The target was a DUF5659 domain-containing protein from the Microgenomates group.

Target sequence: MQNSDGESMKNIMPQEYKTKDLGESAALICKSARLLRLERQFDFFWFVFSDKKFCQKITDDYWYGELLVNAKSYQNALRTLKDRLFAQNQ

Starting nanobody (VHH), numbered sequentially along the chain: QVQLVETGGGLVQPGGSLKLSCAASGSTSSITVMGWYRQAPGKQRELVATMLGSGGPYSEDSVKGRFTISRDNAKNTVYLQMNSLKPEDTAVYYCNAWDPIDPDANYWGQGTQVTVSS

All structures and effects on binding described here were computed, not measured.

Mutant 1 changed Pro100 to Tyr and Asp102 to Pro in the nanobody's CDR3, and computed binding went down. Neither the mutant nor the starting design was placed reliably on the target, so no contact could account for the difference. The starting design remained the parent, the best design so far and the basis for the next mutant.

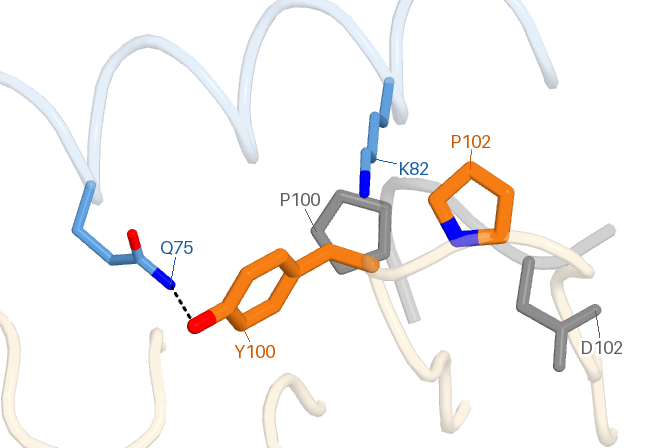
Pro100 to Tyr and Asp102 to Pro near target Gln75 and Lys82, with the old binder laid onto the new pose (old side chains gray, new ones orange, target residues blue). Dashes in these pictures mark polar contacts in a single prediction; only those that persist from model to model count as bonds in the text.

Mutant 2 combined Ser54 to Asp in CDR2 with Asn106 to Asp in CDR3, for a large predicted gain. The nanobody now adopted a defined pose, in which Asp54 formed a salt bridge with target Lys31 and Asp106 formed one with target Arg34. Acidic side chains plausibly suited this basic stretch of the target, although their separate contributions were not resolved. Both were carried forward in the new parent.

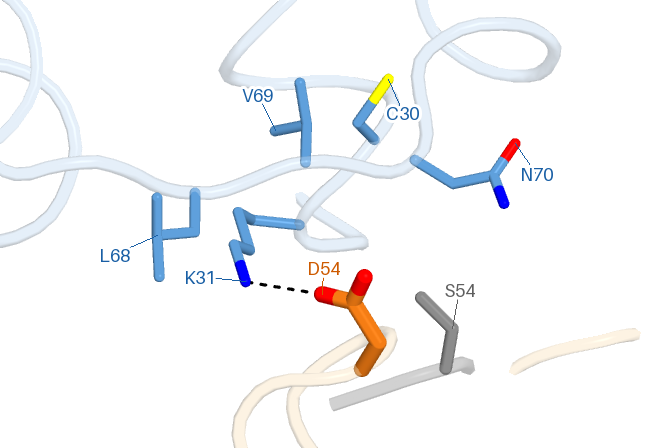
Ser54 to Asp beside target Cys30, Lys31, Leu68, Val69 and Asn70.

Ile101 to Leu and Asp106 to Phe, both in CDR3, were together predicted to be very harmful. In the parent, Ile101 lay against target Ile29 and Thr80 and made a backbone hydrogen bond to target Arg84, while Asp106 paired with target Arg34. The mutant had no dependable pose. Phenylalanine cannot form a salt bridge and leucine branches differently from isoleucine, so either mutation could have contributed. Neither was kept.

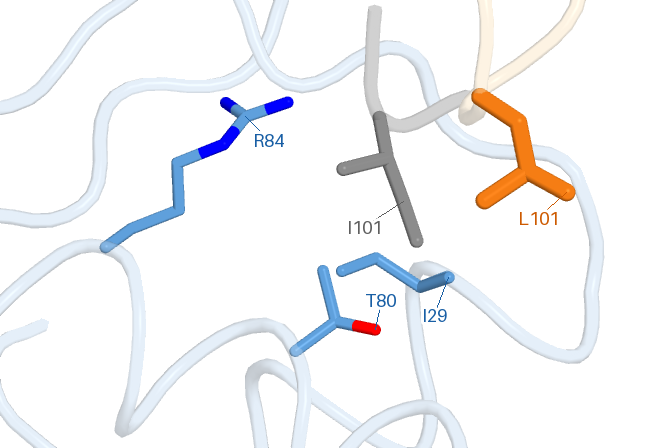
Ile101 to Leu near target Ile29, Thr80 and Arg84, with the mutant laid onto the parent's pose.

The single CDR3 mutation Trp98 to Tyr was predicted to stabilize the complex. Like the tryptophan, the tyrosine hydrogen-bonded to the backbone of target Ser32 and rested against target Arg34. The differences lay elsewhere: binder Ile101 gained contact with target Ala77 and Leu81, and binder Leu52 with target Ser32, while binder Thr50 and Tyr58 lost packing against target Phe54 and Lys57, respectively. The smaller ring may have let CDR3 settle more closely against the target. This mutant became the parent.

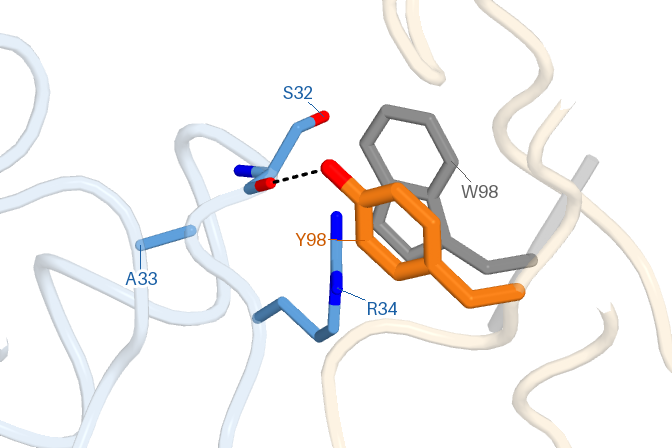
Trp98 to Tyr beside target Ser32, Ala33 and Arg34.

With Leu52 to His in CDR2, computed binding fell sharply. Leucine had touched both Ser32 and Phe54 of the target, whereas histidine kept only the Ser32 contact, and binder Ile101 also drew away from target Ala77. A rigid, polar ring probably fitted poorly in the space between the target's serine and phenylalanine. The parent was retained.

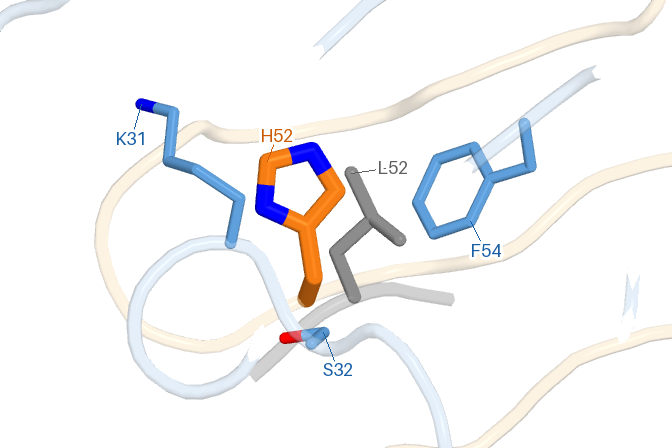
Leu52 to His with target Lys31, Ser32 and Phe54.

Mutant 6 paired Leu52 to Ser in CDR2 with Ile101 to Leu in CDR3 and gave a large predicted loss. Ser52 hydrogen-bonded to target Ser32 but did not reach target Phe54, and the backbone hydrogen bond from binder Gly53 to target Ser32 disappeared. Leu101 still met target Ile29, Thr80 and Arg84 but missed Ala77 and Leu81. Framework Gln44 also left target Ile12. The new polar contact apparently did not make up for these losses, and the mutant was set aside.

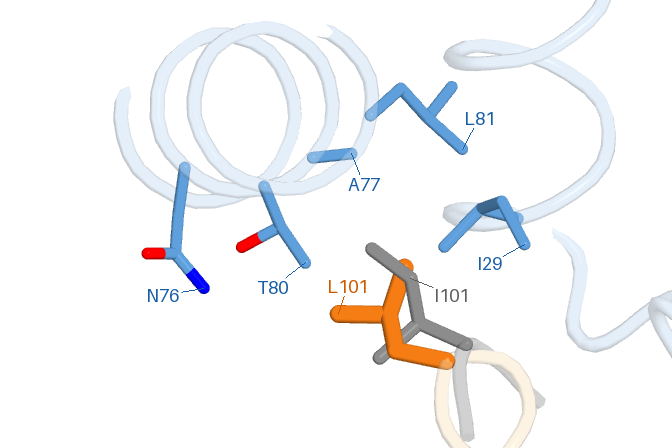
Ile101 to Leu among target Ile29, Asn76, Ala77, Thr80 and Leu81.

Gly53 to Ser in CDR2, together with Ile101 to Val in CDR3, was predicted to destabilize the complex strongly. Ser53 preserved the backbone hydrogen bond to target Ser32 and added one through its side chain. The shorter Val101, however, no longer reached target Ala77 or Leu81, and binder Pro100 lost contact with target Ile29. Poorer hydrophobic packing was a likely cause, though giving up glycine's flexibility may also have mattered. The parent was unchanged.

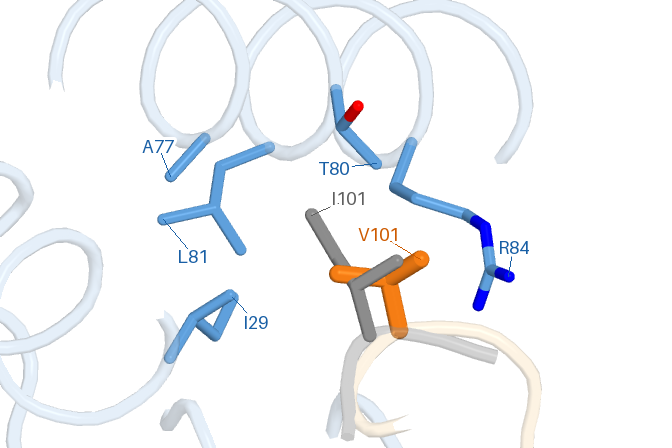
Ile101 to Val with target Ile29, Ala77, Thr80, Leu81 and Arg84.

Mutant 8, carrying Pro100 to His and Asp102 to Gln in CDR3, showed a steep drop in computed binding. His100 kept the proline's packing against target Ile29 and Ser32 and its main-chain hydrogen bond with target Leu35, and added a hydrogen bond to the Ile29 backbone. Position 102 only grazed target Arg84 in either form. Binder Tyr58 regained target Lys57, but Ile101 lost target Ala77 and Leu81, suggesting that the rigid proline had helped to position its neighbor. Both mutations were dropped.

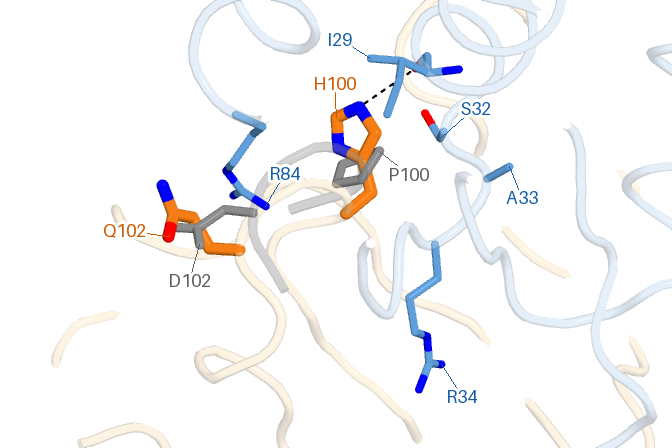
Pro100 to His and Asp102 to Gln near target Ile29, Ser32, Ala33, Arg34 and Arg84.

Gly53 to Tyr in CDR2 and Asp106 to Asn in CDR3 produced a predicted loss. Tyr53 only brushed target Ser32, to which the glycine backbone had been hydrogen-bonded. Asn106 stayed against target Arg34, but with a neutral hydrogen bond in place of the salt bridge. Framework Gln44 gained a main-chain hydrogen bond with target Asn11. Either the bulky ring or the missing charge could have been responsible for the loss, and the parent was kept.

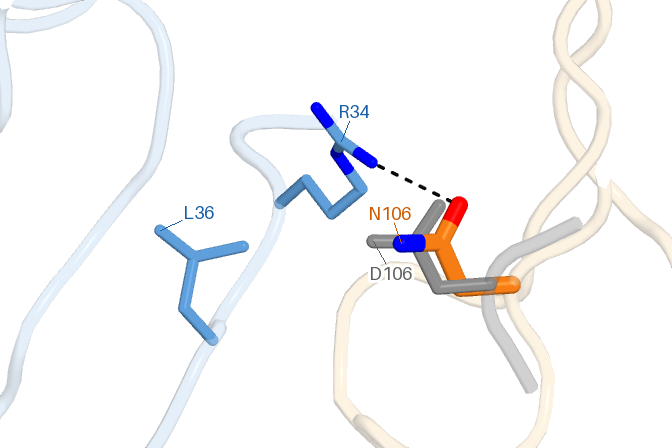
Asp106 to Asn beside target Arg34 and Leu36.

Mutant 10 introduced Tyr58 to Phe in CDR2 and Ile101 to Leu in CDR3, and was predicted to be highly harmful. Phe58 still lay against target Phe54 but, lacking a hydroxyl, could not hydrogen-bond to target Lys57. Leu101 gave up target Ala77 and Leu81 and the backbone hydrogen bond to Arg84. Binder Pro100 and Pro103 also lost their hydrogen bond with target Leu35 and packing against target Leu36, respectively. This loosening along CDR3 suggested again that leucine was a poor substitute, although its effect was not isolated. The mutant was not pursued.

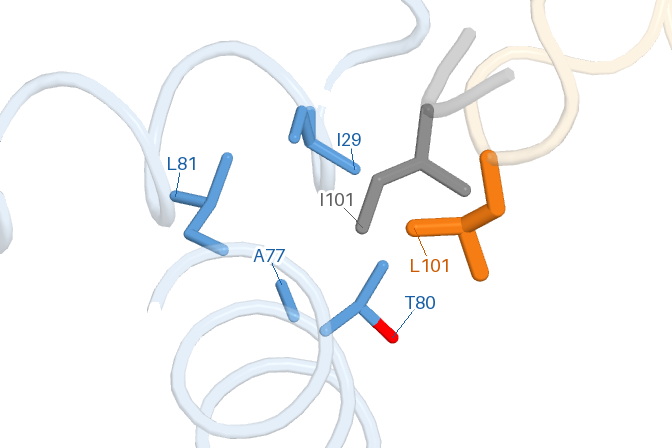
Ile101 to Leu with target Ile29, Ala77, Thr80 and Leu81.

Computed binding went up with Val33 to Ala in CDR1 and Leu52 to Gly in CDR2. Ala33 made only glancing contact with target Ser32, against which the valine had packed. Gly52 gave up the leucine's packing but took over the backbone hydrogen bond to target Ser32 from Gly53. Binder Thr50 regained target Phe54, and the backbone of binder Asp54 formed hydrogen bonds with target Cys30 and Lys31. Removing bulk seemed to let the CDR2 main chain approach the target, which the earlier histidine and serine at position 52 had apparently not allowed. The pair was carried forward in the new parent.

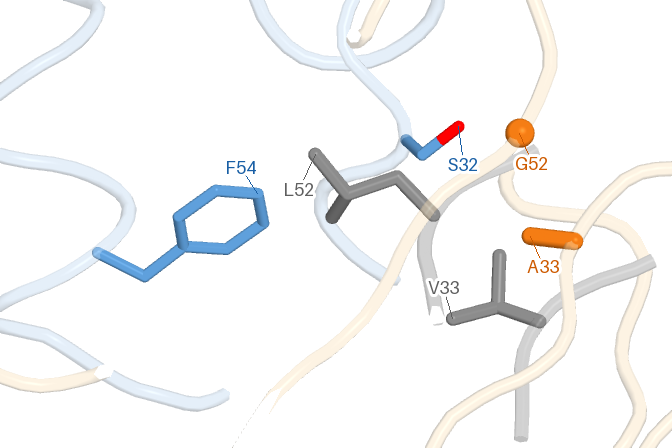
Leu52 to Gly and Val33 to Ala near target Ser32 and Phe54.

Gly55 to Lys in CDR2 caused a large predicted loss on its own. The glycine had lightly touched target Cys30 and Lys31, whereas the lysine made no lasting contact. Hydrogen bonds from binder Gly52 to target Ser32, binder Asp54 to target Cys30 and framework Tyr37 to target Arg34 all disappeared. The loop may have needed glycine to adopt its close-fitting shape, and a positive charge near target Lys31 may have added to the cost. Gly55 was retained.

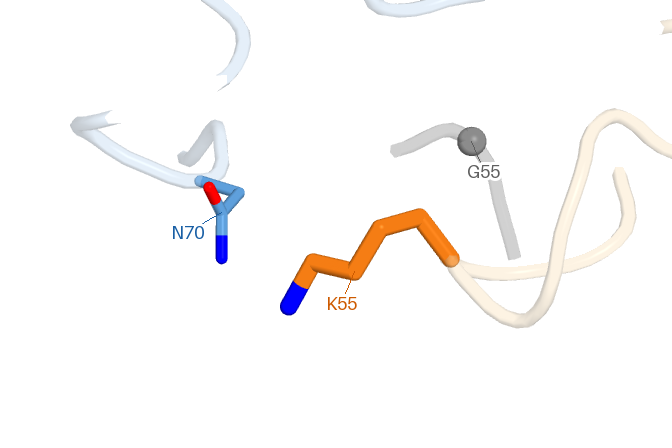
Gly55 to Lys near target Asn70, with the old binder laid onto the new pose.

Tyr58 to Trp in CDR2 with Asp106 to Asn in CDR3 was predicted to be harmless, leaving computed binding about level. Trp58 kept contact with target Phe54 but not Lys57, and Asn106 touched target Arg34 without a salt bridge. Binder Asn96 lost its hydrogen bond to Arg34, and framework Gln44 gained contact with target Pro14. Target Lys57 lost both its salt bridge with binder Asp61 and its unfavorable proximity to binder Lys64. These changes may have offset one another, and the Asp106 salt bridge appeared dispensable in this setting. The parent stayed in place.

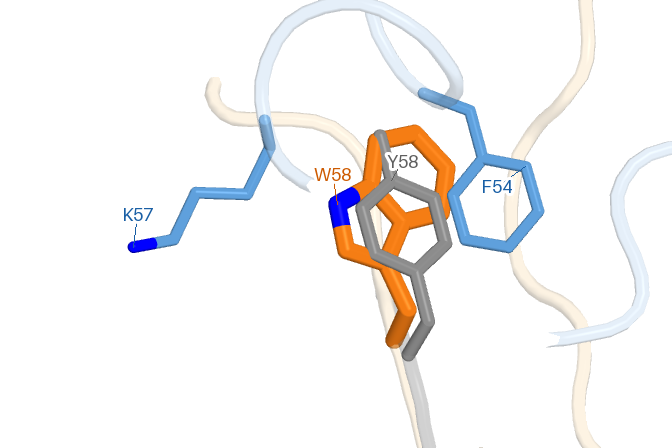
Tyr58 to Trp beside target Phe54 and Lys57.

Mutant 14 changed Asp54 to Thr in CDR2 and Pro100 to Ser in CDR3, which was predicted to destabilize the complex severely. Binder Asp54 had nestled among target Cys30, Lys31, Val69 and Asn70, hydrogen-bonding to all but the valine. Thr54 made only a hydrogen bond to the Cys30 backbone. Ser100 kept the proline's contacts and added a hydrogen bond to the backbone of target Ala33. The pose shifted, however, breaking the hydrogen bonds from binder Tyr37 to target Arg34 and binder Gly52 to target Ser32. The contacts pointed mainly to position 54, without clearing position 100. Neither mutation was adopted.

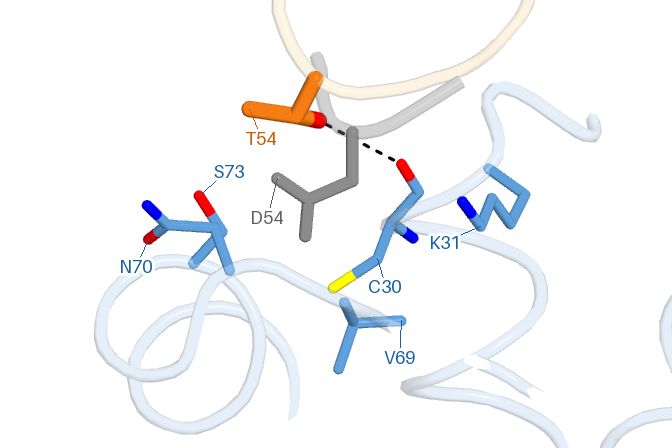
Asp54 to Thr with target Cys30, Lys31, Val69, Asn70 and Ser73.

A large predicted loss followed from Asp54 to Arg and Tyr58 to Ile, both in CDR2. Arg54 made none of the aspartate's contacts and merely skimmed target Ser73. Ile58 still met target Phe54 but exchanged target Lys57 for Lys31. A long, positive side chain was probably ill suited to a site beside a lysine that had held a short, acidic one, though losing the aromatic ring at position 58 may have contributed. The parent was retained.

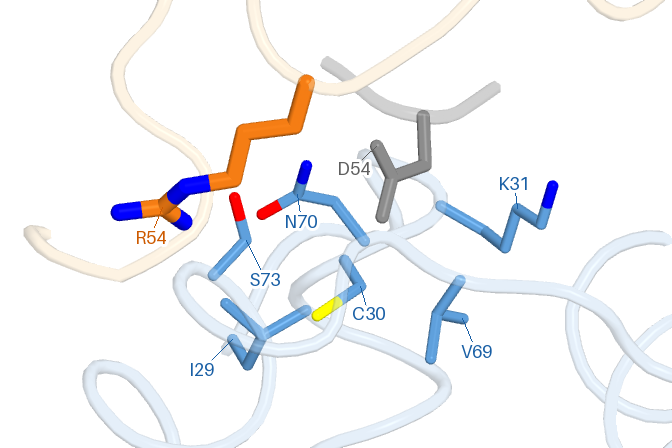
Asp54 to Arg near target Ile29, Cys30, Lys31, Val69, Asn70 and Ser73.

Thr28 to Ile in CDR1 and Asp99 to Asn in CDR3 were together predicted to be neutral. Neither position engaged the target consistently, before or after mutation, which probably explained the tolerance. Binder Asp54 lost its backbone hydrogen bond to target Lys31 and its contact with target Val69, at no evident net cost. The mutations were not carried forward.

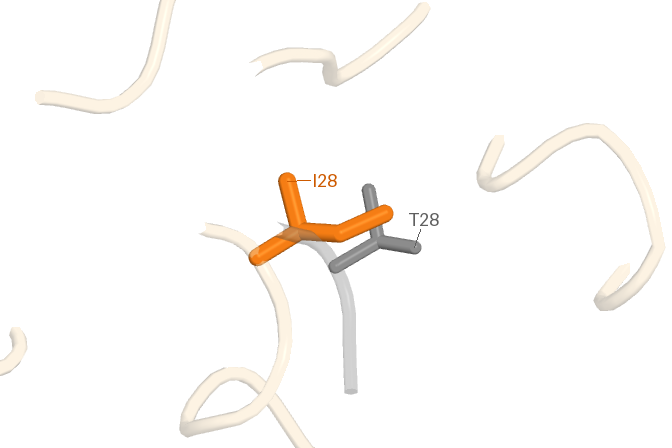
Thr28 to Ile, with no target residue close enough to be drawn.

Mutant 17 combined Gly52 to Leu in CDR2 with Tyr98 to Phe in CDR3, and computed binding went far down. Leu52 again touched target Phe54, and the backbone hydrogen bond to target Ser32 passed back to binder Gly53. Binder Asp54 recovered a salt bridge with target Lys31 but lost its backbone hydrogen bonds to Cys30 and Lys31 and its contact with Val69. Phe98 lay against target Ser32 and Arg34 but had no hydroxyl to bond to the Ser32 backbone. Both the restored bulk and the missing hydroxyl were plausible causes, and the parent was kept.

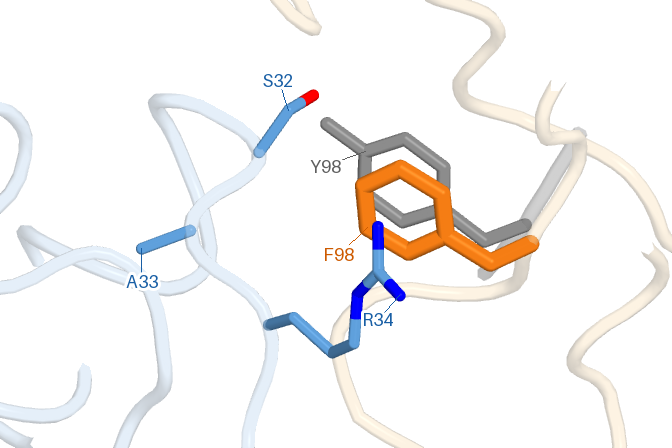
Tyr98 to Phe beside target Ser32, Ala33 and Arg34.

The best design overall was mutant 11, which carried Val33 to Ala, Leu52 to Gly, Ser54 to Asp, Trp98 to Tyr and Asn106 to Asp. It had a confidently modelled interface and a large predicted gain over the start.

Final sequence: QVQLVETGGGLVQPGGSLKLSCAASGSTSSITAMGWYRQAPGKQRELVATMGGDGGPYSEDSVKGRFTISRDNAKNTVYLQMNSLKPEDTAVYYCNAYDPIDPDADYWGQGTQVTVSS

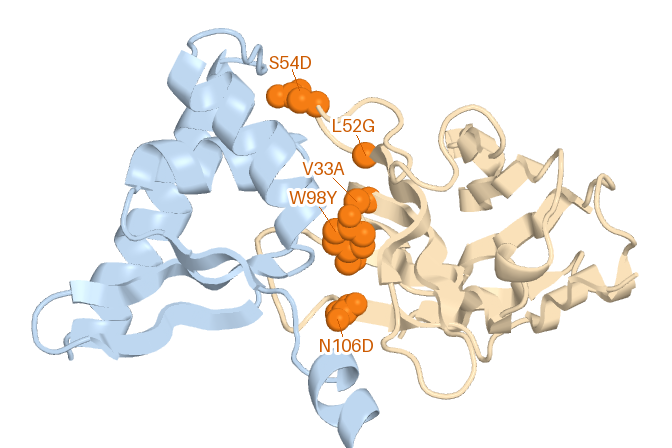
The final complex, with the target in pale blue, the binder in pale orange and side chains that differ from the start as orange spheres.

The predictions favored a binder that gripped the target segment from Ile29 to Leu36 with both CDR2 and CDR3. In CDR2, they favored a short, acidic Asp54 among target Cys30, Lys31, Val69 and Asn70, with glycines at 52, 53 and 55 and a small Ala33 nearby in CDR1, probably allowing close main-chain hydrogen bonding. An aromatic residue at binder position 58 suited target Phe54. In CDR3, they favored Tyr98 bonding to the backbone of target Ser32, a rigid Pro100, and Ile101 against target Ile29 and the helix bearing Thr80 and Leu81. Target Arg34 was met by binder Tyr37, Asn96 and Asp106, although asparagine at 106 was tolerated alongside Trp58. Framework Gln44, Leu47 and Asp61 extended the interface.

The predictions argued most directly against histidine at binder position 52 and lysine at 55. Every mutant that replaced Gly53, Asp54, Pro100 or Ile101 also gave a predicted loss, though always alongside another mutation. Added side-chain hydrogen bonds did not rescue mutants that lost hydrophobic packing or main-chain contacts.